# Side-chain swaps in a minibinder against a COQ10 START domain protein

A tryptophan stood out in the binding site, on a helical stretch rich in aromatic and aliphatic side chains and flanked by arginines. It belonged to the target, a coenzyme Q-binding protein COQ10 START domain-containing protein from unclassified Elusimicrobiota, of which the sequence here may be one domain. All structures were modeled, and every effect on binding was a prediction drawn from them rather than a measurement.

Target sequence: MLNLSRRILISAPKESVRLYLRDLEKMAEYEQKLDKVDQVSYPDAQSGFVEVSGKFLGVPWRGAFKTEFTNDGGYHAEMVRGPLPMVRNIRLRPVLGGTMVTHQEHYYFPRFLWPVAYMLRGRLERNVDKGLGVIKEGAERLHRRLQIEQIGP

Starting minibinder, 89 residues: MEDLLEDFDLEKELGSLIIDFFENGGNDSKEQKSKFKNFFDKLLKKKTGSEEKVKRLKDKFAKIIKSSDDLSPEELMKAYMDLFKEIEQ

Predicted complex (target, then binder):
């Protein structure tokens, strides 16, 4: 088993981060293991189902995530189809100056593969950090766009 | 750790092994364990220039696997961490 937790301060209101993250079509923008989102459906107001294509260590794969939006504006996602048994949690907390975003991932490696989990840890952490950077840019851009629309052209 | 996999051929080989393992049900069969053992042998040979060091590290790895059910999760992860640190020396 491998557990990761990374965070970033985003200079935007929590609502702007929430709006960016609720658009599940954007998951492939920030999730480094994904090449594209193939299909999204929203079974109800609190959940999404995301079919994806991606690469893991340079090897292509396909899968699906069951996503549940949380009250803080983030989400919990579980891989329900695919070769990578993992869970993602993105959590939002308003702070002075913006929003603190925490991205957690849990990979369920059996004990004999824990050497592999150790070898991959640094790379997976860097990929999560890159993804948090993309979320930051996307949410801050969305925030600036909304401010312009309120003021008008 | 990134140094151990900076060779893209090793990276793709590991990725294929992991994906194949989970796509075949995630069973830790003797065949699957052998594939990962062979990968680690290749990694050790590539990262060390000494056949004596490769043999010593393979023996350490085998001992960790053999005792893995008797170790706590923390003890097992530390044992692998110490092994990988020695590989990088």
């Amino acid at each position: 088993m491998l557990n990761l937790s990374r965070r970033i301060l985003i200079s935007a209101p929590k609502e702007s981060v929430r709006l960016y993250l609720r658009d599940l079509e954007k998951m492939a923008e920030y999730e480094q293991k994904l090449d594209k989102v193939d299909q999204v459906s929203y079974p109800d107001a609190q959940s999404g189902f995301v079919e994806v294509s991606g690469k893991f260590l340079g090897v292509p794969w396909r899968g699906a995530f069951k996503t549940e939006f949380t009250n803080d504006g983030g989400y919990h996602a579980e891989m329900v189809r695919g070769p990578l048994p993992m869970v993602r949690n993105i959590r939002l907390r308003p702070v002075l100056g913006g929003t603190m975003v925490t991205h957690q991932e849990h990979y369920y490696f059996p004990r004999f593969l824990w050497p592999v989990a150790y070898m991959l840890r640094g790379r997976l952490e860097r990929n999560v950090d890159k993804g948090l950077g993309v979320i930051k840019e996307g949410a801050e851009r969305l925030h600036r766009r909304l401010q312009i629309e309120q003021i008008g052209p | 750790m990134e140094d151990l996999l900076e060779d893209f051929d090793l990276e793709k080989e590991l990725g294929s092994l992991i994906i194949d393992f989970f796509e075949n049900g995630g069973n830790d069969s003797k065949e699957q364990k052998s594939k990962f053992k062979n990968f680690f042998d290749k990694l050790l040979k590539k990262k060390t220039g000494s056949e004596e060091k490769v043999k010593r590290l393979k023996d350490k790895f085998a001992k960790i696997i053999k005792s893995s059910d008797d170790l706590s999760p923390e003890e097992l992860m530390k044992a692998y961490m110490d092994l990988f640190k020695e590989i990088e020396q």

That tryptophan, W114, lay in the target's helical stretch from R111 to R126. The site also took in strand and loop residues around F56 and loops around P83 and P110, and the binder met it with four helices. Each candidate carried one or two binder swaps and was compared with the working design, the best so far, which it replaced only if predicted to be better.

## 1. F22M and F84N

Binder F22, in helix 1, packed against target P83, P85, F109 and P110, while F84, in helix 4, lay against target P115, Y118 and M119. The predicted consequence for complex formation was a loss. M22 kept the prolines but not F109, and N84 held no lasting contact. Putting a small amide on a hydrophobic surface was a plausible cause, although the swaps were not tested separately.

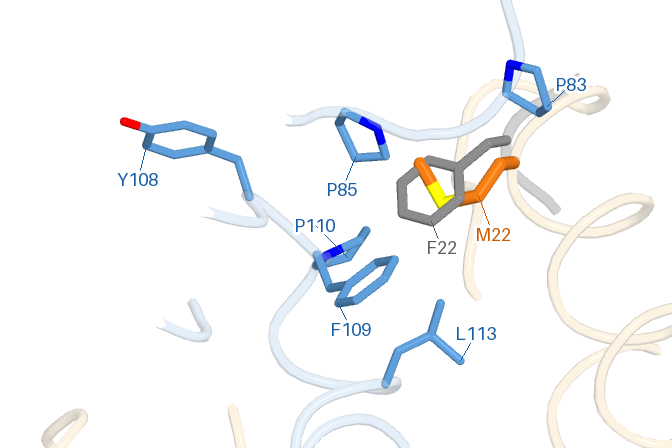
F22M beside target P83, P85, F109 and P110, with the old side chain in gray, the new in orange and target residues in blue. Here and below, any dashes link polar atoms that lie close in one sampled model; some don't hold up in repeat predictions, and the text doesn't count them.

## 2. N27E

Binder N27 sat in a loop with no stable target contact. Computationally, the candidate bound comparably to the working design. E27 also stayed clear of the target, so its charge presumably had nothing to act on.

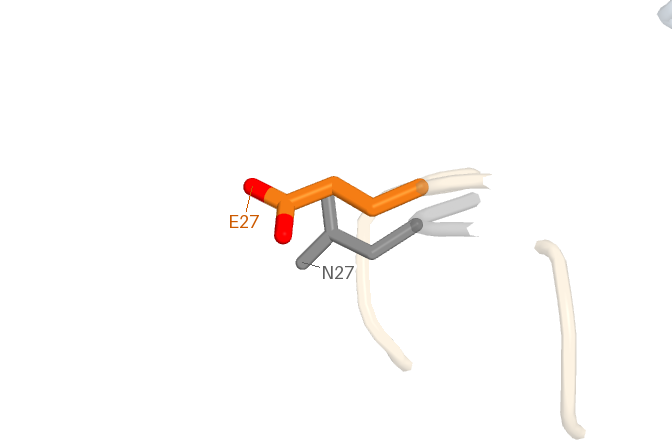
N27E, with no target residue near enough to be drawn.

## 3. V54A

Binder V54, in helix 3, had no persistent partner on the target. No effect on affinity was expected from the swap. A54 was equally uninvolved, suggesting that this slight trimming outside the interface was tolerated.

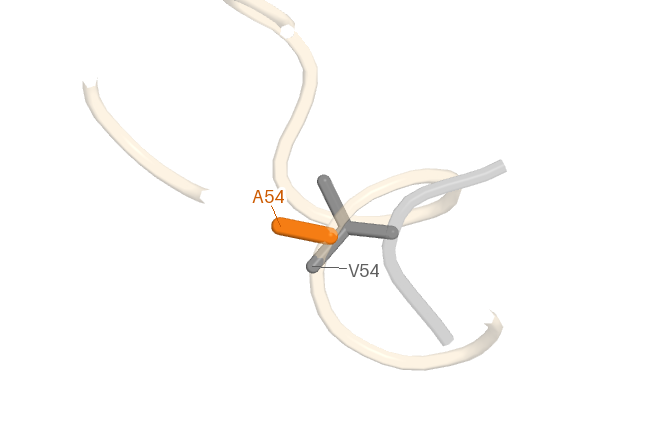
V54A, with no target residue within drawing range.

## 4. L14W and F40V

Binder L14, in helix 1, rested on target L57 and V116, and F40, in helix 2, covered target P115, V116 and M119. In this binder, the pair was predicted to reduce binding sharply. The complex could not be modeled with confidence, leaving no new contacts to read. Tryptophan may have overfilled one space or valine underfilled the other.

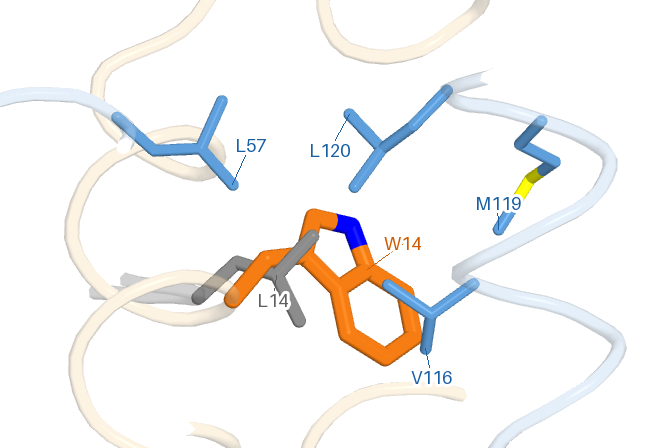
L14W near target L57, V116, M119 and L120.

## 5. E11Q and F40M

Binder E11, in helix 1, packed against target L57 and formed a salt bridge with target R123, while binder F40 lay over target P115, V116 and M119. Taken together, the swaps appeared binding-neutral in the model. Q11 kept L57 and hydrogen-bonded to R123. M40 only grazed M119, but binder F36 picked up target P115, perhaps in compensation. Neither the salt bridge nor the ring at position 40 seemed indispensable.

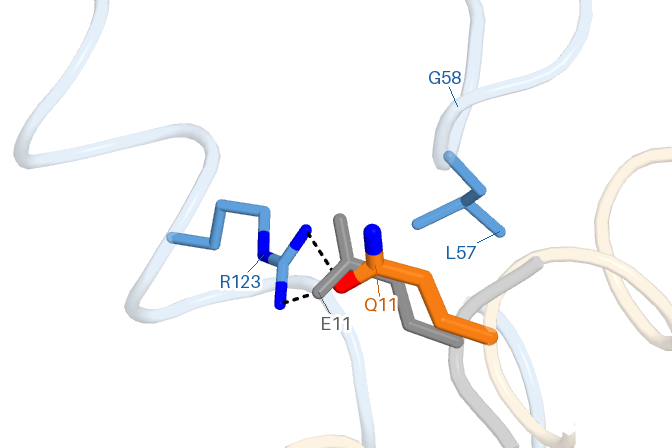
E11Q beside target L57, G58 and R123.

## 6. F61Y

Binder F61, in helix 3, leaned on target P115. The swap made no predicted difference to complex formation. Y61 held the same contact, as might be anticipated from adding only a hydroxyl, although binder F40 slipped off target P115 and V116.

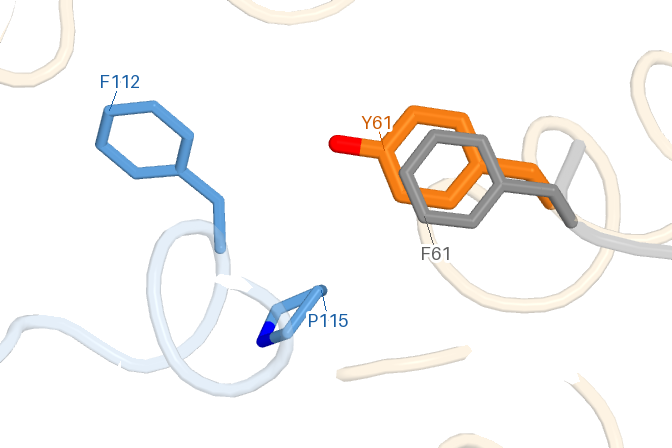
F61Y near target F112 and P115.

## 7. K12E and S16A

In binder helix 1, K12 brushed target L57, G58 and V59, and S16 brushed V59. The candidate was computed to bind about as well as the working design. E12 and A16 made the same glancing contacts. With those target residues all uncharged, reversing the charge at position 12 probably mattered little.

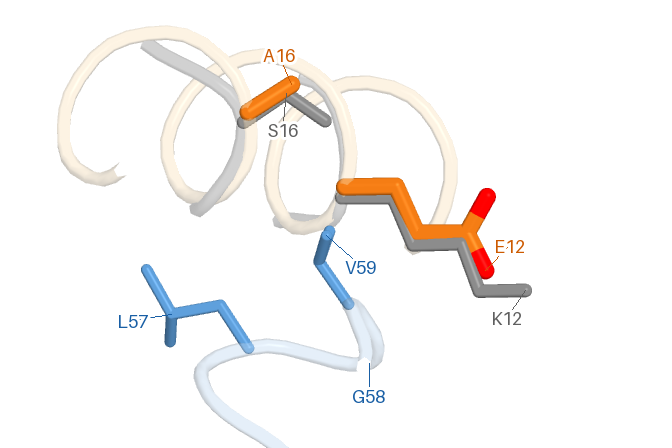
K12E and S16A beside target L57, G58 and V59.

## 8. K12N and F40H

Binder K12 lightly touched target L57, G58 and V59, whereas binder F40 packed on target P115, V116 and M119. The predicted effect on affinity was detrimental. N12 remained peripheral, H40 only skimmed P115 and M119, and binder L43 lost M119. Since methionine had been tolerated at position 40 with similarly sparse contact, histidine's polarity was a likelier cause than lost packing alone, though N12 could not be excluded.

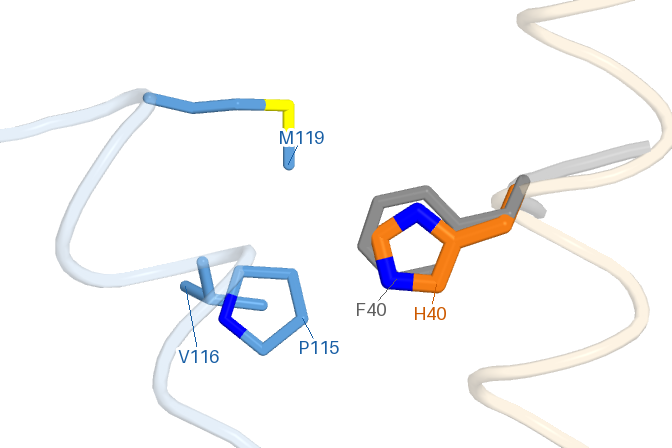
F40H near target P115, V116 and M119.

## 9. D20E and F22Y

In binder helix 1, D20 had no steady partner, and F22 contacted target P83, P85, F109 and P110. In this binder, the pair was not expected to alter binding. E20 stayed off the target, and Y22 retained only P83 and P85. A similar ring against these prolines was apparently enough.

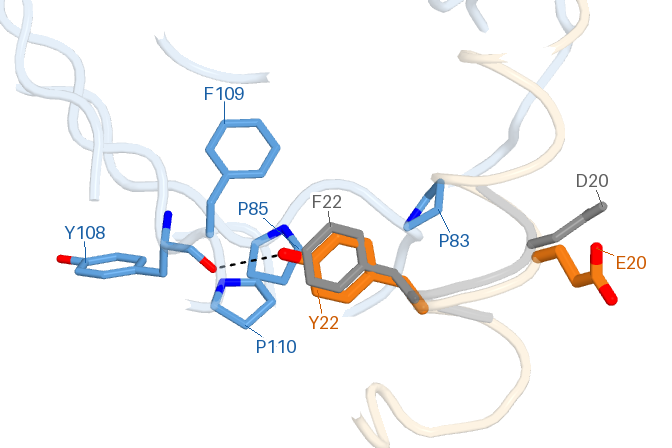
F22Y and D20E, with target P83, P85, Y108, F109 and P110.

## 10. G15Y and E23M

Also in binder helix 1, G15 made faint contact with target F56, L57 and V59, and E23 packed against target P83. Together, the swaps appeared to disfavor binding in the model. Y15 reached target F56, L57 and L120, but binder L14 lost L57, binder I18 lost F56, and M23 left P83. A bulky ring in place of glycine may have displaced its neighbors, although E23M could have contributed.

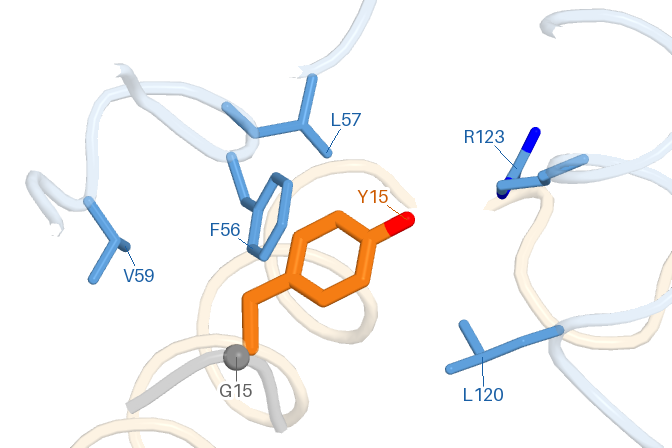
G15Y among target F56, L57, V59, L120 and R123.

## 11. E11R and M77H

Binder E11 touched target L57 and paired with target R123, while M77, in helix 4, packed against target W114 and Y118. The predicted consequence for complex formation was a gain, and the candidate became the working design.

R11 kept L57 but brought a like charge close to R123, which formed a salt bridge with binder D3 instead. H77 gave up W114 and both packed against and hydrogen-bonded to Y118, which binder Y80 now also reached. Tyrosine offers a hydroxyl as well as a ring, and histidine can engage both. These additions may have outweighed the repulsion, but neither swap could be credited alone.

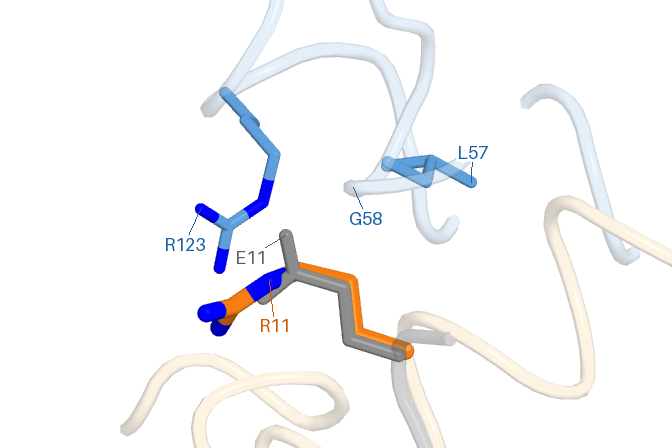
E11R beside target L57, G58 and R123.

## 12. S16L and F36Y

Binder S16 just reached target V59, and F36, in helix 2, packed against target F112, L113 and V116. Computationally, the candidate bound less favorably than the new working design. L16 packed on V59, and Y36 added target P115 to the earlier partners, so the contacts did not explain the result. A hydroxyl in nonpolar surroundings was one possible cost.

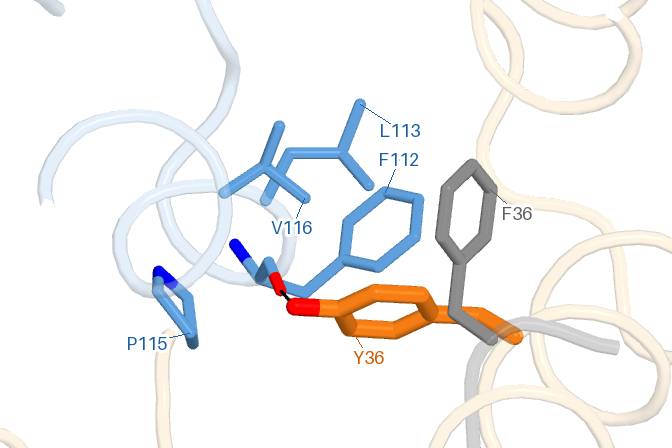
F36Y among target F112, L113, P115 and V116.

## 13. E23Q and F40L

Binder E23 rested against target P83, and binder F40 against target P115, V116 and M119. No effect on affinity was expected. Q23 left P83 and L40 scarcely met M119, while binder F36 again took up P115. Like methionine, leucine seemed an adequate nonpolar substitute at position 40.

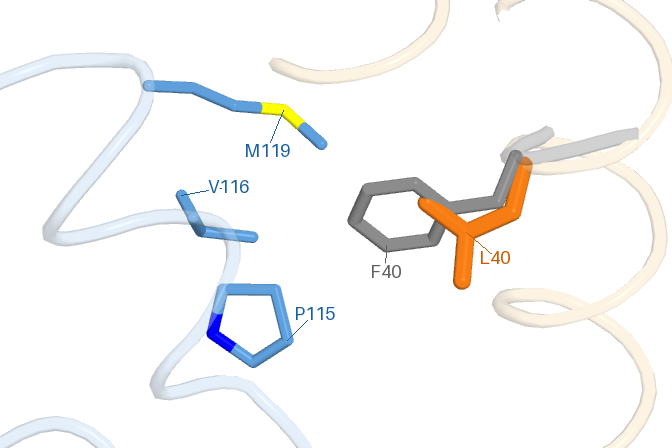
F40L near target P115, V116 and M119.

## 14. L71Q and P73G

Binder L71, in a loop, made a backbone hydrogen bond to target R111, and P73, in helix 4, grazed target R111 and W114. The model indicated that the pair did not alter binding. Q71 preserved the hydrogen bond, and G73 remained marginal. A backbone interaction probably placed little demand on the side chain.

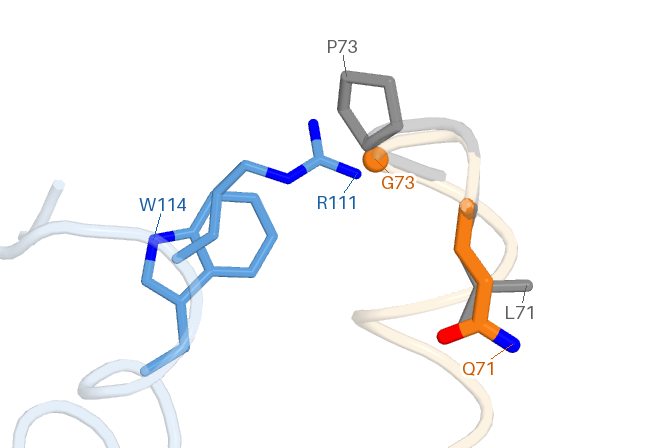
P73G and L71Q beside target R111 and W114.

## 15. I18L

Binder I18, in helix 1, packed against target F56 and V116. Taken on its own, the swap was predicted to favor binding, and it entered the working design. L18 had the same partners, while binder F22 exchanged target F109 for L84 and the bridge from binder D3 to target R123 lapsed. The contacts offered no clear explanation. Leucine branches farther from the backbone and suits helices better than isoleucine, which may have improved the fit.

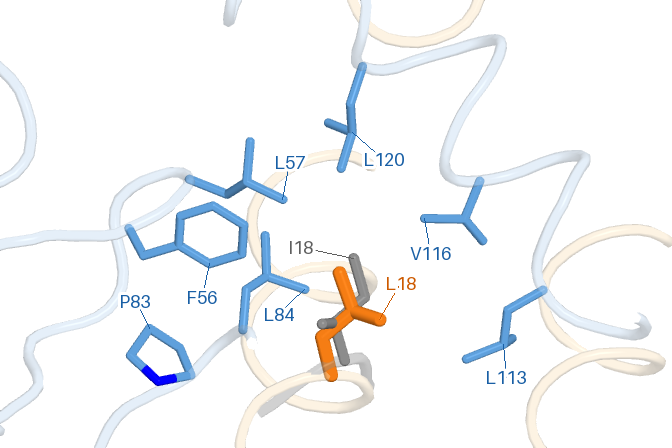
I18L with target F56, L57, P83, L84, L113, V116 and L120.

## 16. F61M and E74D

Binder F61 lay against target P115, and E74, in helix 4, had no lasting target contact. The computed consequence for complex formation was a gain, and both swaps were carried forward.

M61 kept P115, and D74 stayed off the target. Binder I65 now reached P115 too, and binder S68 packed on target R111 instead of hydrogen-bonding to it. Binder D3 regained target R123 as binder E2 lost its bridge to target R126. Flexible methionine may have let helix 3 settle more closely than either aromatic residue had, but E74D was not ruled out.

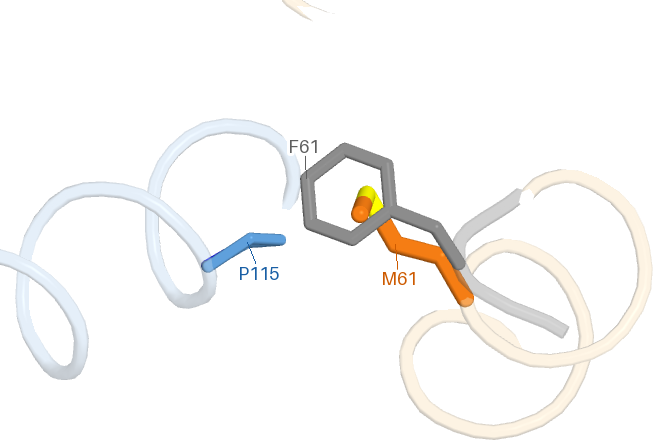
F61M beside target P115, with the old binder superimposed on the new pose.

## 17. L18H and F22W

Binder L18 packed against target F56 and V116, and binder F22 against target P83, L84, P85 and P110. Computationally, the candidate bound far less favorably than the working design. Both new side chains hydrogen-bonded to the backbone of P83. H18 kept F56 and shifted from V116 to target P83 and F109, while W22 lost L84. The new bonds may not have repaid the cost of burying a polar ring and accommodating a larger one.

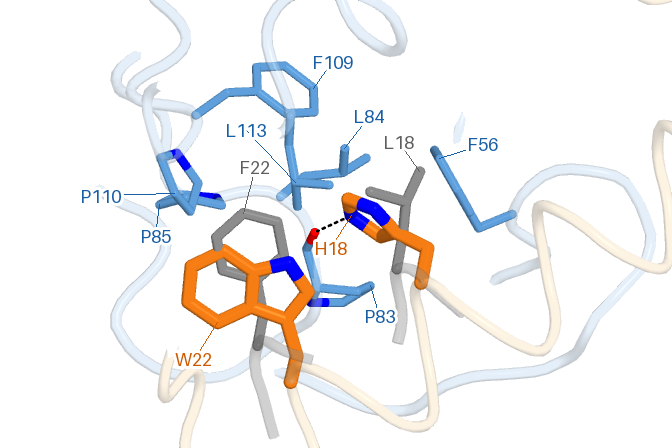
L18H and F22W among target F56, P83, L84, P85, F109, P110 and L113.

## 18. M81T

Binder M81, in helix 4, touched target Y118. No effect on affinity was expected, and the working design stood. The shorter T81 lost the contact, which was perhaps dispensable because binder H77, Y80 and F84 also served Y118.

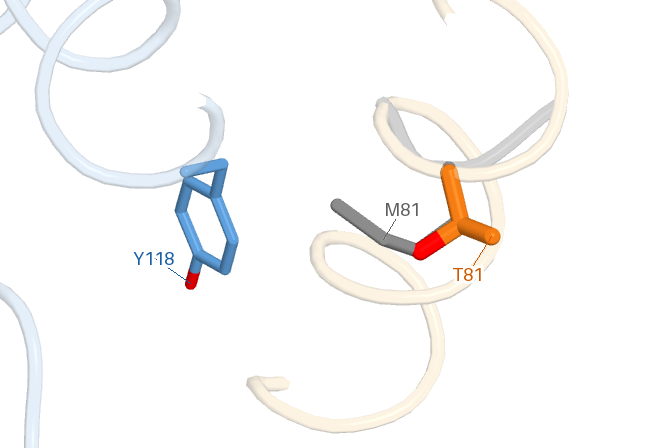
M81T near target Y118.

## The final design and what the predictions favored

The best design came from candidate 16 and carried E11R, I18L, F61M, E74D and M77H. Its interface was modeled with confidence, and it was predicted to bind far better than the starting design.

Final sequence: MEDLLEDFDLRKELGSLLIDFFENGGNDSKEQKSKFKNFFDKLLKKKTGSEEKVKRLKDKMAKIIKSSDDLSPDELHKAYMDLFKEIEQ

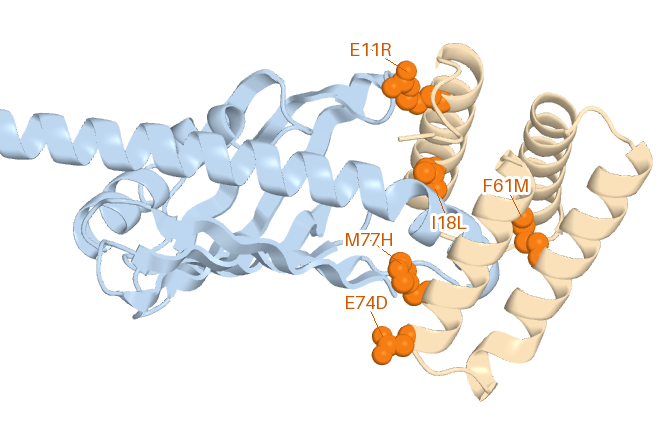
The whole final complex, with the target in pale blue, the binder in pale orange and side chains differing from the start as orange spheres.

The predictions favored close-fitting hydrophobic coverage. Binder L14 and L18 spanned target F56, L57 and V116, with leucine preferred to isoleucine at 18, the only gain traced to a single swap. Binder F21 and F36 covered target F112 and L113, and F22 met the prolines around target P83, where tyrosine was also tolerated. Binder F40, M61, Y80 and F84 gathered around target P115, with Y80 also covering W114. Position 40 accepted phenylalanine, methionine or leucine.

Polar groups were best placed at the rim: binder H77 at target Y118, D3 at target R123 and R126, and D69 at target R111. Binder position 11 did not need to be acidic, and positions 20, 27, 54, 71, 73 and 81 tolerated the swaps tried.

The predictions argued against extra bulk at binder positions 14, 15 and 22, added polarity at 18, 36, 40 and 84, and a residue as small as valine at 40, although each warning came from paired swaps. Above all, they favored nonpolar side chains of the right shape in the center, since extra contacts or hydrogen bonds there did not by themselves improve predicted binding.